Mutating an antibody against a Tail Collar domain protein

The target was a bacterial Tail Collar domain protein.

Target sequence: MSSDPYIGEIQLFAFDYPPKGWKQCRGQLISIIDNQALYALLGNRYGGNGNTNFALPNLEGAEPLPQMKYYIAVTGIFPPTN

Starting antibody Fv, numbered sequentially along each chain: VH: QVQLQESGPGLVKPSETLSLTCTVSGGSIIGPNYLLGWIRQPPGKGLEWIGSILRGTLYIYNPSLKSRVTISVDTSKNQFSLKMNSMTAADTAVYYCARRDDYDDELEFLRHLFSFEYWGQGTLVTVSS VL: QSALTQPPSVSGAPGQRVAISCTGSSANVRLGFIVHWYQQLPRTAPKLLIYGNSNRASGVPDRFSGSQSGTSASLVITGLQPEDEADYFCQSIQNNSLVQVFGTGTKVTVL

Predicted structure:
Amino acid sequence: MSSDPYIGEIQLFAFDYPPKGWKQCRGQLISIIDNQALYALLGNRYGGNGNTNFALPNLEGAEPLPQMKYYIAVTGIFPPTN
Amino acid sequence: QVQLQESGPGLVKPSETLSLTCTVSGGSIIGPNYLLGWIRQPPGKGLEWIGSILRGTLYIYNPSLKSRVTISVDTSKNQFSLKMNSMTAADTAVYYCARRDDYDDELEFLRHLFSFEYWGQGTLVTVSS
Amino acid sequence: QSALTQPPSVSGAPGQRVAISCTGSSANVRLGFIVHWYQQLPRTAPKLLIYGNSNRASGVPDRFSGSQSGTSASLVITGLQPEDEADYFCQSIQNNSLVQVFGTGTKVTVL
Repeated sequence: MSSDPYIGEIQLFAFDYPPKGWKQCRGQLISIIDNQALYALLGNRYGGNGNTNFALPNLEGAEPLPQMKYYIAVTGIFPPTN
Repeated sequence: QVQLQESGPGLVKPSETLSLTCTVSGGSIIGPNYLLGWIRQPPGKGLEWIGSILRGTLYIYNPSLKSRVTISVDTSKNQFSLKMNSMTAADTAVYYCARRDDYDDELEFLRHLFSFEYWGQGTLVTVSS
Repeated sequence: QSALTQPPSVSGAPGQRVAISCTGSSANVRLGFIVHWYQQLPRTAPKLLIYGNSNRASGVPDRFSGSQSGTSASLVITGLQPEDEADYFCQSIQNNSLVQVFGTGTKVTVL
């Protein structure tokens, strides 16, 4: 991977710690002010109060193997529109 | 047709606070994907973005102005406002409010991300003693 | 004030092609992934011309086109007409902070 990820890209990784710039998809609430780019793309699609926080997707238990985890990129470049 | 109109004082004394209101007609500012913004233009000069509100919840400000600017929304009056403290002669400018429609389609939303489709006529604010 | 760099002016005769560039001005002010263009006729508010790099806003003639390549964006006017005499501004979004930056502006003169 020679370039930054797309913001909001979801990857399955074979390890149980988030790489820099990624968060595990656990349905957790995260702050809008600290995650402005991701919020611009997702809004409250996966939940949250729509005021100070929003939720990430919850993909816990959807992994093919128990050691693997899904992560979402919270930093990176905006996805292309063409 | 969506229309925007700025209202407020045309003359402000140095060190005082500017307060401007933008009234939107012909379209709602309530929705998950709307964009509202304030932009200014000193006479004979270029455009300077002041701040924006995306989705009614994400407030983003020009870093050089952030310490003295507040943007707010009054959805019951279909209005949004700009408050700018500690005005100086350098703040003399035409002030515009601007808006983008509430796009539900994700591709169109991203293509229009932070674009300003509708602009008010602008209001000249002069800072003079 | 941070701004994207545009040429101060360009000119052309009616029917000719003019191009306006928009580039980053420093390591901290870069051209973002999405660029919008505005036309400002004398003594009027800006008008959205091109959005999302290359999409014409409603009512904008085909002679206006936009493109973005890496660190530079371009607005091209073909078949230049007298009513195209105006100021043109690019706008881009700073990726990490969503800070919005306008270009320095370009005056198009029709000779």

All structures and binding outcomes here were predicted by computation, and none was measured.

The first step, heavy-chain R55K+T57I, scored below the starting design. R55 had hydrogen-bonded to the backbone of target Y39, A40 and L41, and T57 to target Y39. The mutant could not be placed reliably, so the loss of those bonds was only a possible explanation.

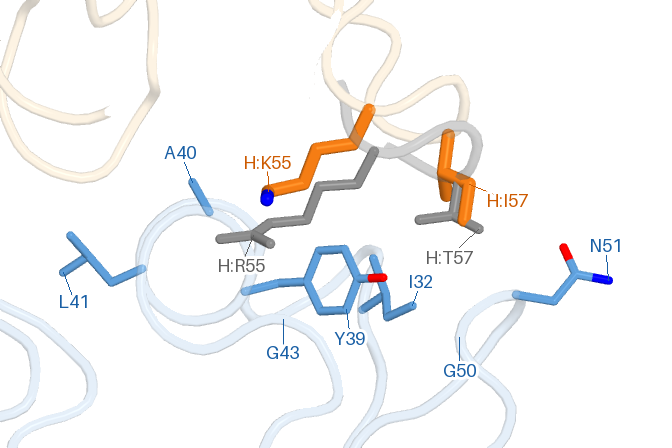
Heavy-chain R55K+T57I near target Y39, A40 and L41, with old side chains gray, new ones orange and target residues blue. In every panel, a dashed line is a polar contact in that particular model; the text follows the consensus of the predictions, so the two can differ.

Light-chain N95V+L98I scored about level with the starting design and was not kept. Isoleucine, similar to leucine in size and hydrophobicity, preserved the packing against target Q36, A37 and F78. Light-chain position 95 only grazed the target with either side chain.

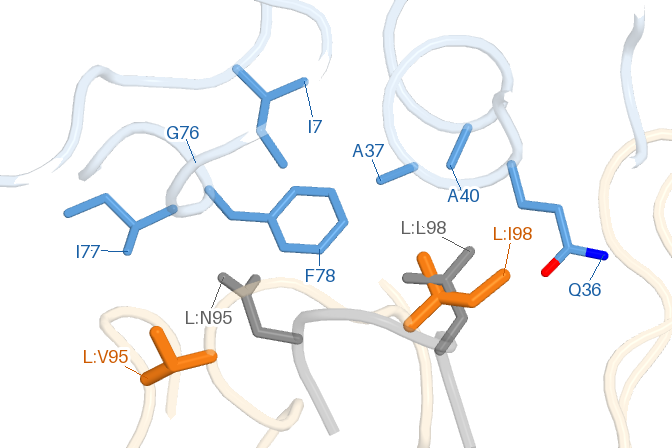
Light-chain N95V+L98I beside target Q36, A37, I77 and F78.

With light-chain N55Y+S97N, the modelled interaction got stronger, and this became the working design. Neither position had made a steady contact before. Now Y55 hydrogen-bonded to the backbone of target T81 and N97 brushed target Q36, while light-chain L31 gained packing and a backbone hydrogen bond with target F78. Either mutation could have been responsible.

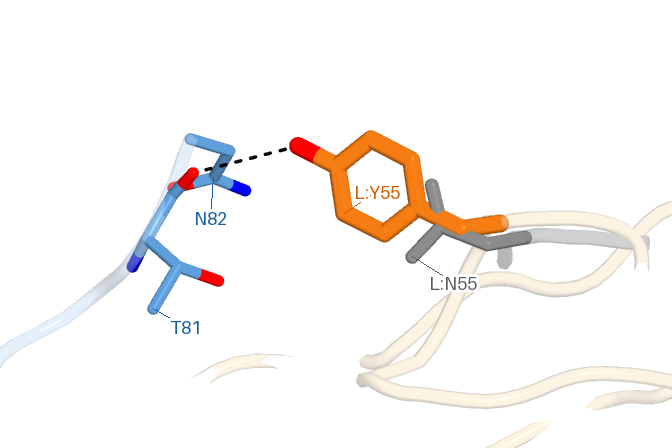
Light-chain N55Y beside target T81 and N82.

Heavy-chain F109Y + light-chain F33N scored far above the working design and was carried forward. F109 had only skimmed target A40, whereas tyrosine, with its added hydroxyl, packed there and hydrogen-bonded to the backbone. F33 by then had no steady contact, but N33 packed against target F78 and bonded to its backbone. Light-chain N95 and N96 also gained contacts along target T75 to I77, as light-chain L31 and I93 left target F78. Pairing polar groups with the target backbone probably helped, though the two mutations' shares were not separated.

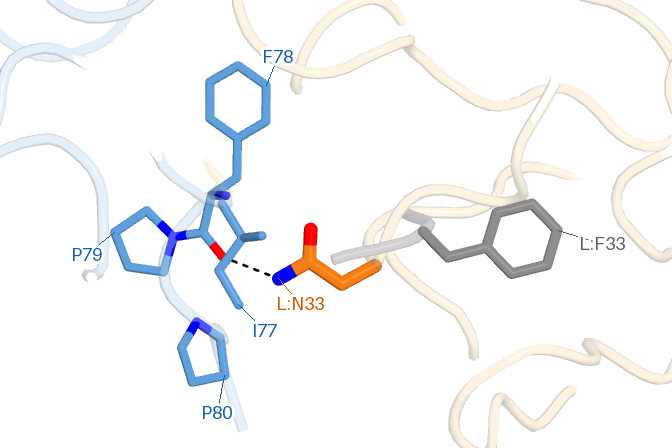
Light-chain F33N beside target I77, F78 and P79.

Light-chain N33F+L98N made the modelled interaction much weaker. Phenylalanine gave up the backbone bond to target F78 and lay against target I77. N98 bonded to the backbone of target Q36 but lost leucine's packing on target F78, so both mutations withdrew from the same residue.

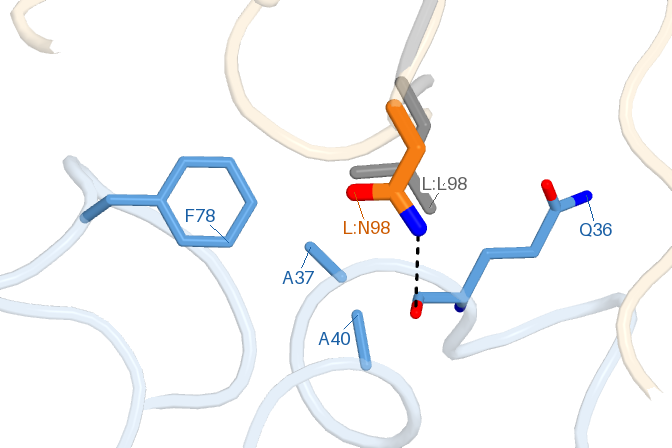
Light-chain L98N near target Q36, A37 and F78.

The next step, heavy-chain Y59F+E106D, scored above the working design and replaced it. Position 59 still only brushed target Q36, and the shorter acid at 106 kept the salt bridge to target R45. The contacts did not explain the gain.

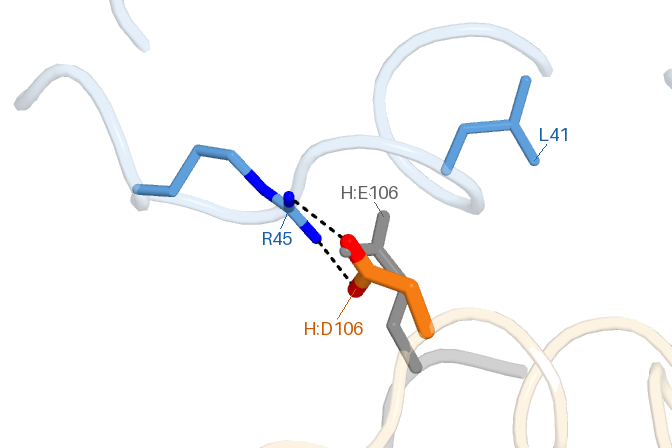
Heavy-chain E106D near target L41 and R45.

Heavy-chain L54Y + light-chain N96G scored far below the working design. Y54 kept leucine's packing on target A40 and added a backbone bond, but glycine lost N96's packing on target T75 and its bond to the target G76 backbone. Light-chain N95 also lost a bond to the target F78 backbone. Loosening this loop may have outweighed the new bond.

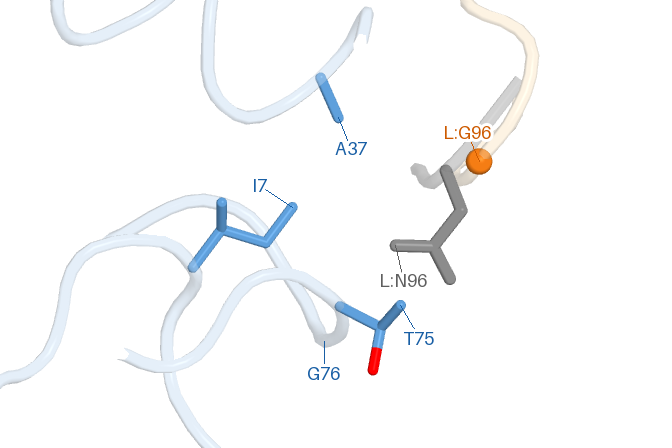
Light-chain N96G beside target T75 and G76.

After heavy-chain F114L + light-chain Y55E, the modelled interaction was weaker. The smaller leucine lost F114's packing on target A40, and glutamate lost Y55's contact with target T81 and N82, by then only marginal. Bonds from heavy-chain R111 and light-chain N95 to the target backbone also disappeared, suggesting a partly indirect cost.

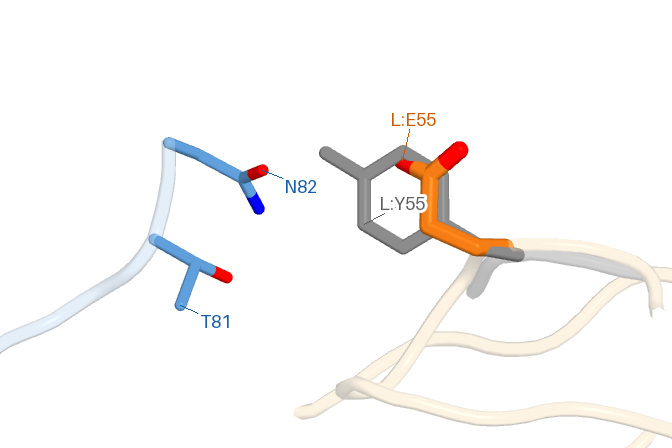
Light-chain Y55E near target T81 and N82.

Light-chain N33Y+N95Y weakened the modelled interaction greatly. Both asparagines had packed against target F78 and bonded to its backbone, whereas both tyrosines rested only on target I77. Light-chain N96 lost its contacts too. The large rings apparently could not reproduce the close fit of the short amides.

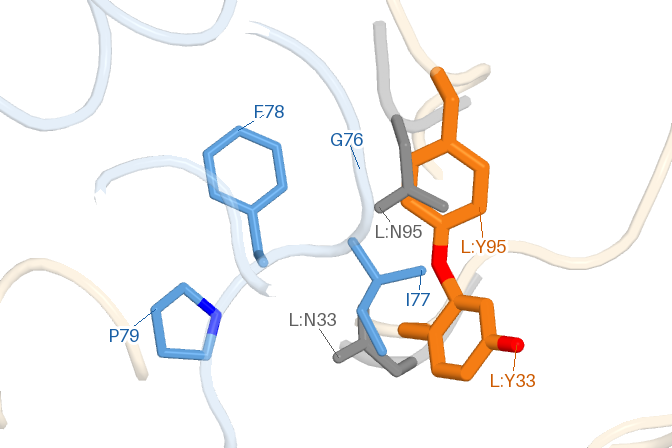
Light-chain N33Y+N95Y along target G76 to P79.

The design carrying light-chain N97H+L98E scored far below the working design. Position 97 remained peripheral, but E98 kept only target Q36, losing target A37 and F78. Heavy-chain L107 and R111 also lost interactions with target T81. A charge was probably ill suited to the nonpolar patch that leucine had covered.

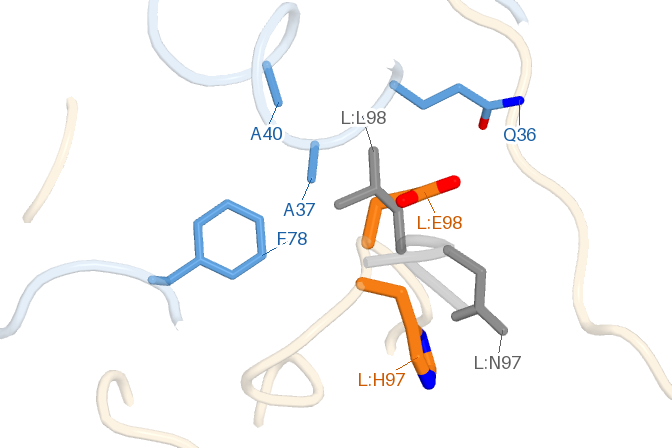
Light-chain N97H+L98E near target Q36, A37 and F78.

Light-chain N33F+N96V gave a weaker modelled interaction. F33 again traded target F78 for I77, and valine made no steady contact where N96 had held target T75 and G76. Neither new side chain could form hydrogen bonds, and light-chain N95 lost its bond to the target backbone as well.

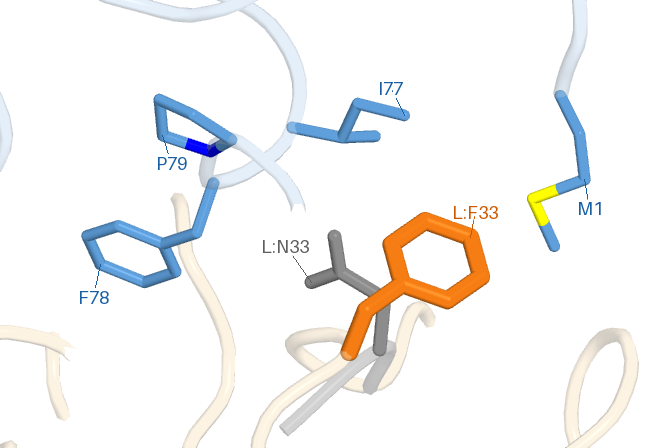
Light-chain N33F beside target I77, F78 and P79.

Heavy-chain F59H+F114Y scored below the working design. Histidine grazed target Q36 much as F59 had, while Y114 lost the packing on target A40. New contacts from heavy-chain T57, L58 and I60 evidently did not compensate. Both leucine and tyrosine had now lost F114's contact, hinting at a specific fit for phenylalanine.

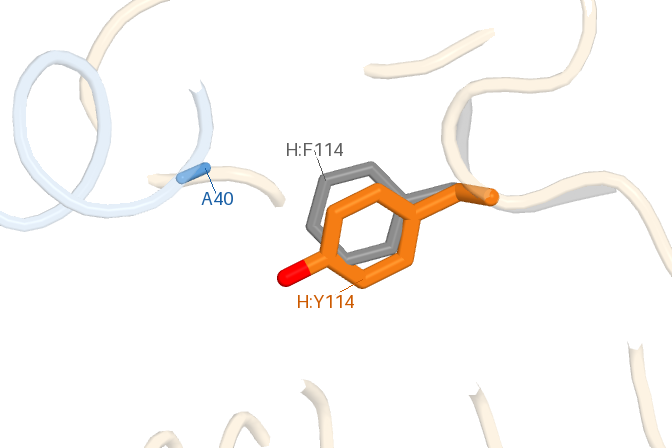
Heavy-chain F114Y near target A40.

With heavy-chain F59E + light-chain L98K, the modelled interaction became much weaker. E59 lost a faint contact with target Q36. Lysine hydrogen-bonded to that residue but, like asparagine and glutamate before it, lost target F78. Only isoleucine had preserved that packing, suggesting that light-chain position 98 needed a hydrophobic side chain.

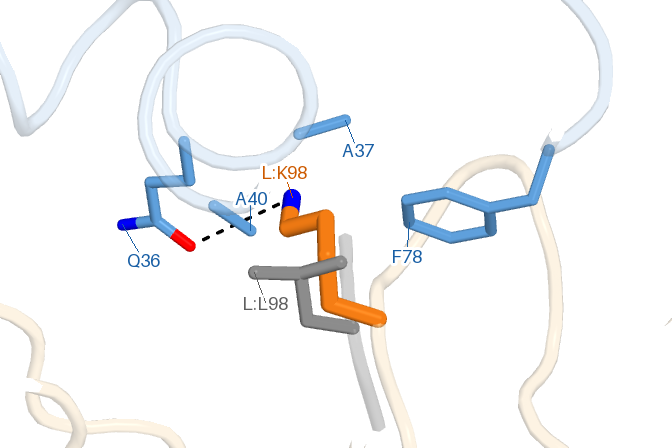
Light-chain L98K near target Q36, A37 and F78.

Heavy-chain R55Y + light-chain I34G scored far below the working design. Tyrosine still packed on target Y39 and G43 and bonded to the target A40 backbone, but lacked arginine's bond to target Y39. Glycine removed I34's packing on target F78, and heavy-chain Y109 and F114 stopped packing on target A40. Either site could have accounted for the drop.

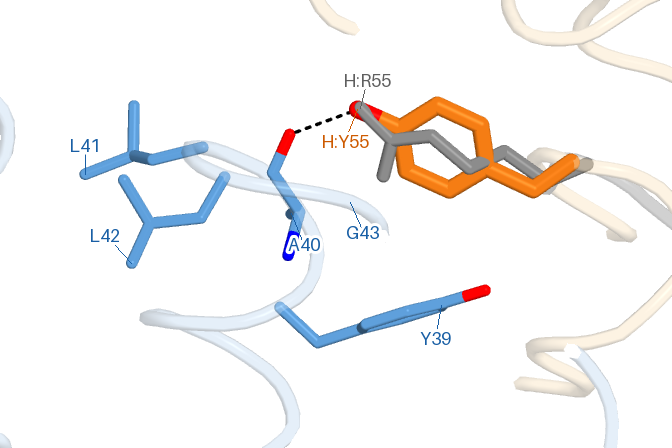
Heavy-chain R55Y beside target Y39, A40 and G43.

Light-chain N33D+N95Y left the modelled interaction weaker. Aspartate, close to asparagine in shape, retained the packing and backbone bond at target F78. Y95 left that residue to bond with the backbone of target G76 and I77, and heavy-chain F114 lost target A40. The added charge or the shifted contacts may have been the cost.

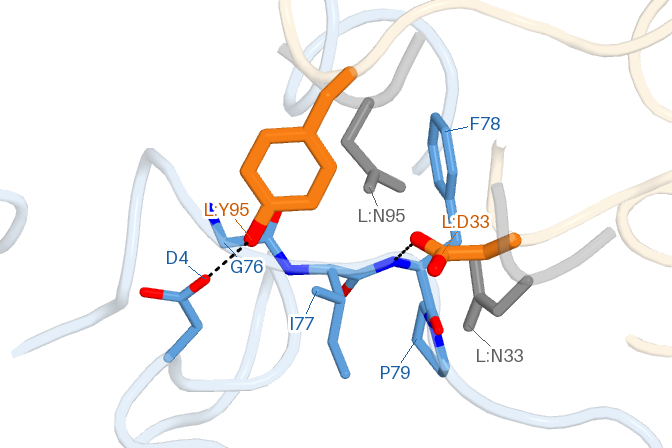
Light-chain N33D+N95Y near target D4 and G76 to P79.

Heavy-chain D106W+L113W scored far below the working design. W106 exchanged the salt bridge with target R45 for packing on target L41, L42 and R45. W113 kept target F78 and also reached target A40 and L41. However, heavy-chain Y109 and light-chain I34 lost their packing, so the bulky rings may have disturbed the surrounding fit.

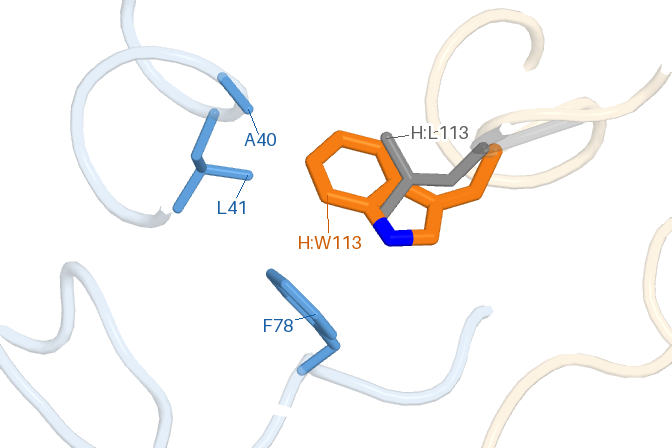
Heavy-chain L113W near target A40, L41 and F78.

The best design overall carried heavy-chain Y59F+E106D+F109Y and light-chain F33N+N55Y+S97N. It scored far above the start, and its interface was predicted with moderate confidence.

Final design: VH: QVQLQESGPGLVKPSETLSLTCTVSGGSIIGPNYLLGWIRQPPGKGLEWIGSILRGTLFIYNPSLKSRVTISVDTSKNQFSLKMNSMTAADTAVYYCARRDDYDDDLEYLRHLFSFEYWGQGTLVTVSS VL: QSALTQPPSVSGAPGQRVAISCTGSSANVRLGNIVHWYQQLPRTAPKLLIYGNSYRASGVPDRFSGSQSGTSASLVITGLQPEDEADYFCQSIQNNNLVQVFGTGTKVTVL

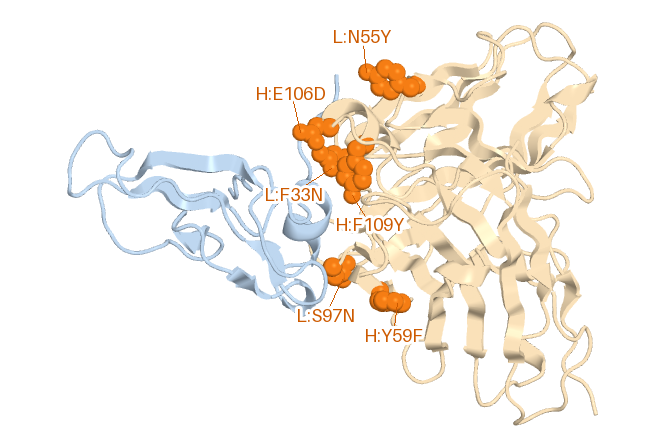
The final complex, with the target pale blue, the antibody pale orange and the side chains changed from the start as orange spheres.

The predictions favored a binder that held two regions of the target, although paired mutations left each position's role an inference. Along the target loop from T75 to T81, they favored short amides at light-chain 33, 95 and 96 bonding to the backbone, with heavy-chain R111 bonding to target T81. Target F78 was best met by aliphatic side chains: light-chain I34, heavy-chain L113, and leucine or isoleucine at light-chain 98.

Around the target helix bearing Y39 and A40, the predictions favored hydrogen bonds from heavy-chain R55, T57 and Y109, packing from heavy-chain F114, and an acid at heavy-chain 106 facing nearby target R45. They disfavored designs with aromatic rings at light-chain 33 or 95, polar or charged residues at light-chain 98, glycine in place of a contacting side chain, or tryptophans at heavy-chain 106 and 113, even when new contacts appeared.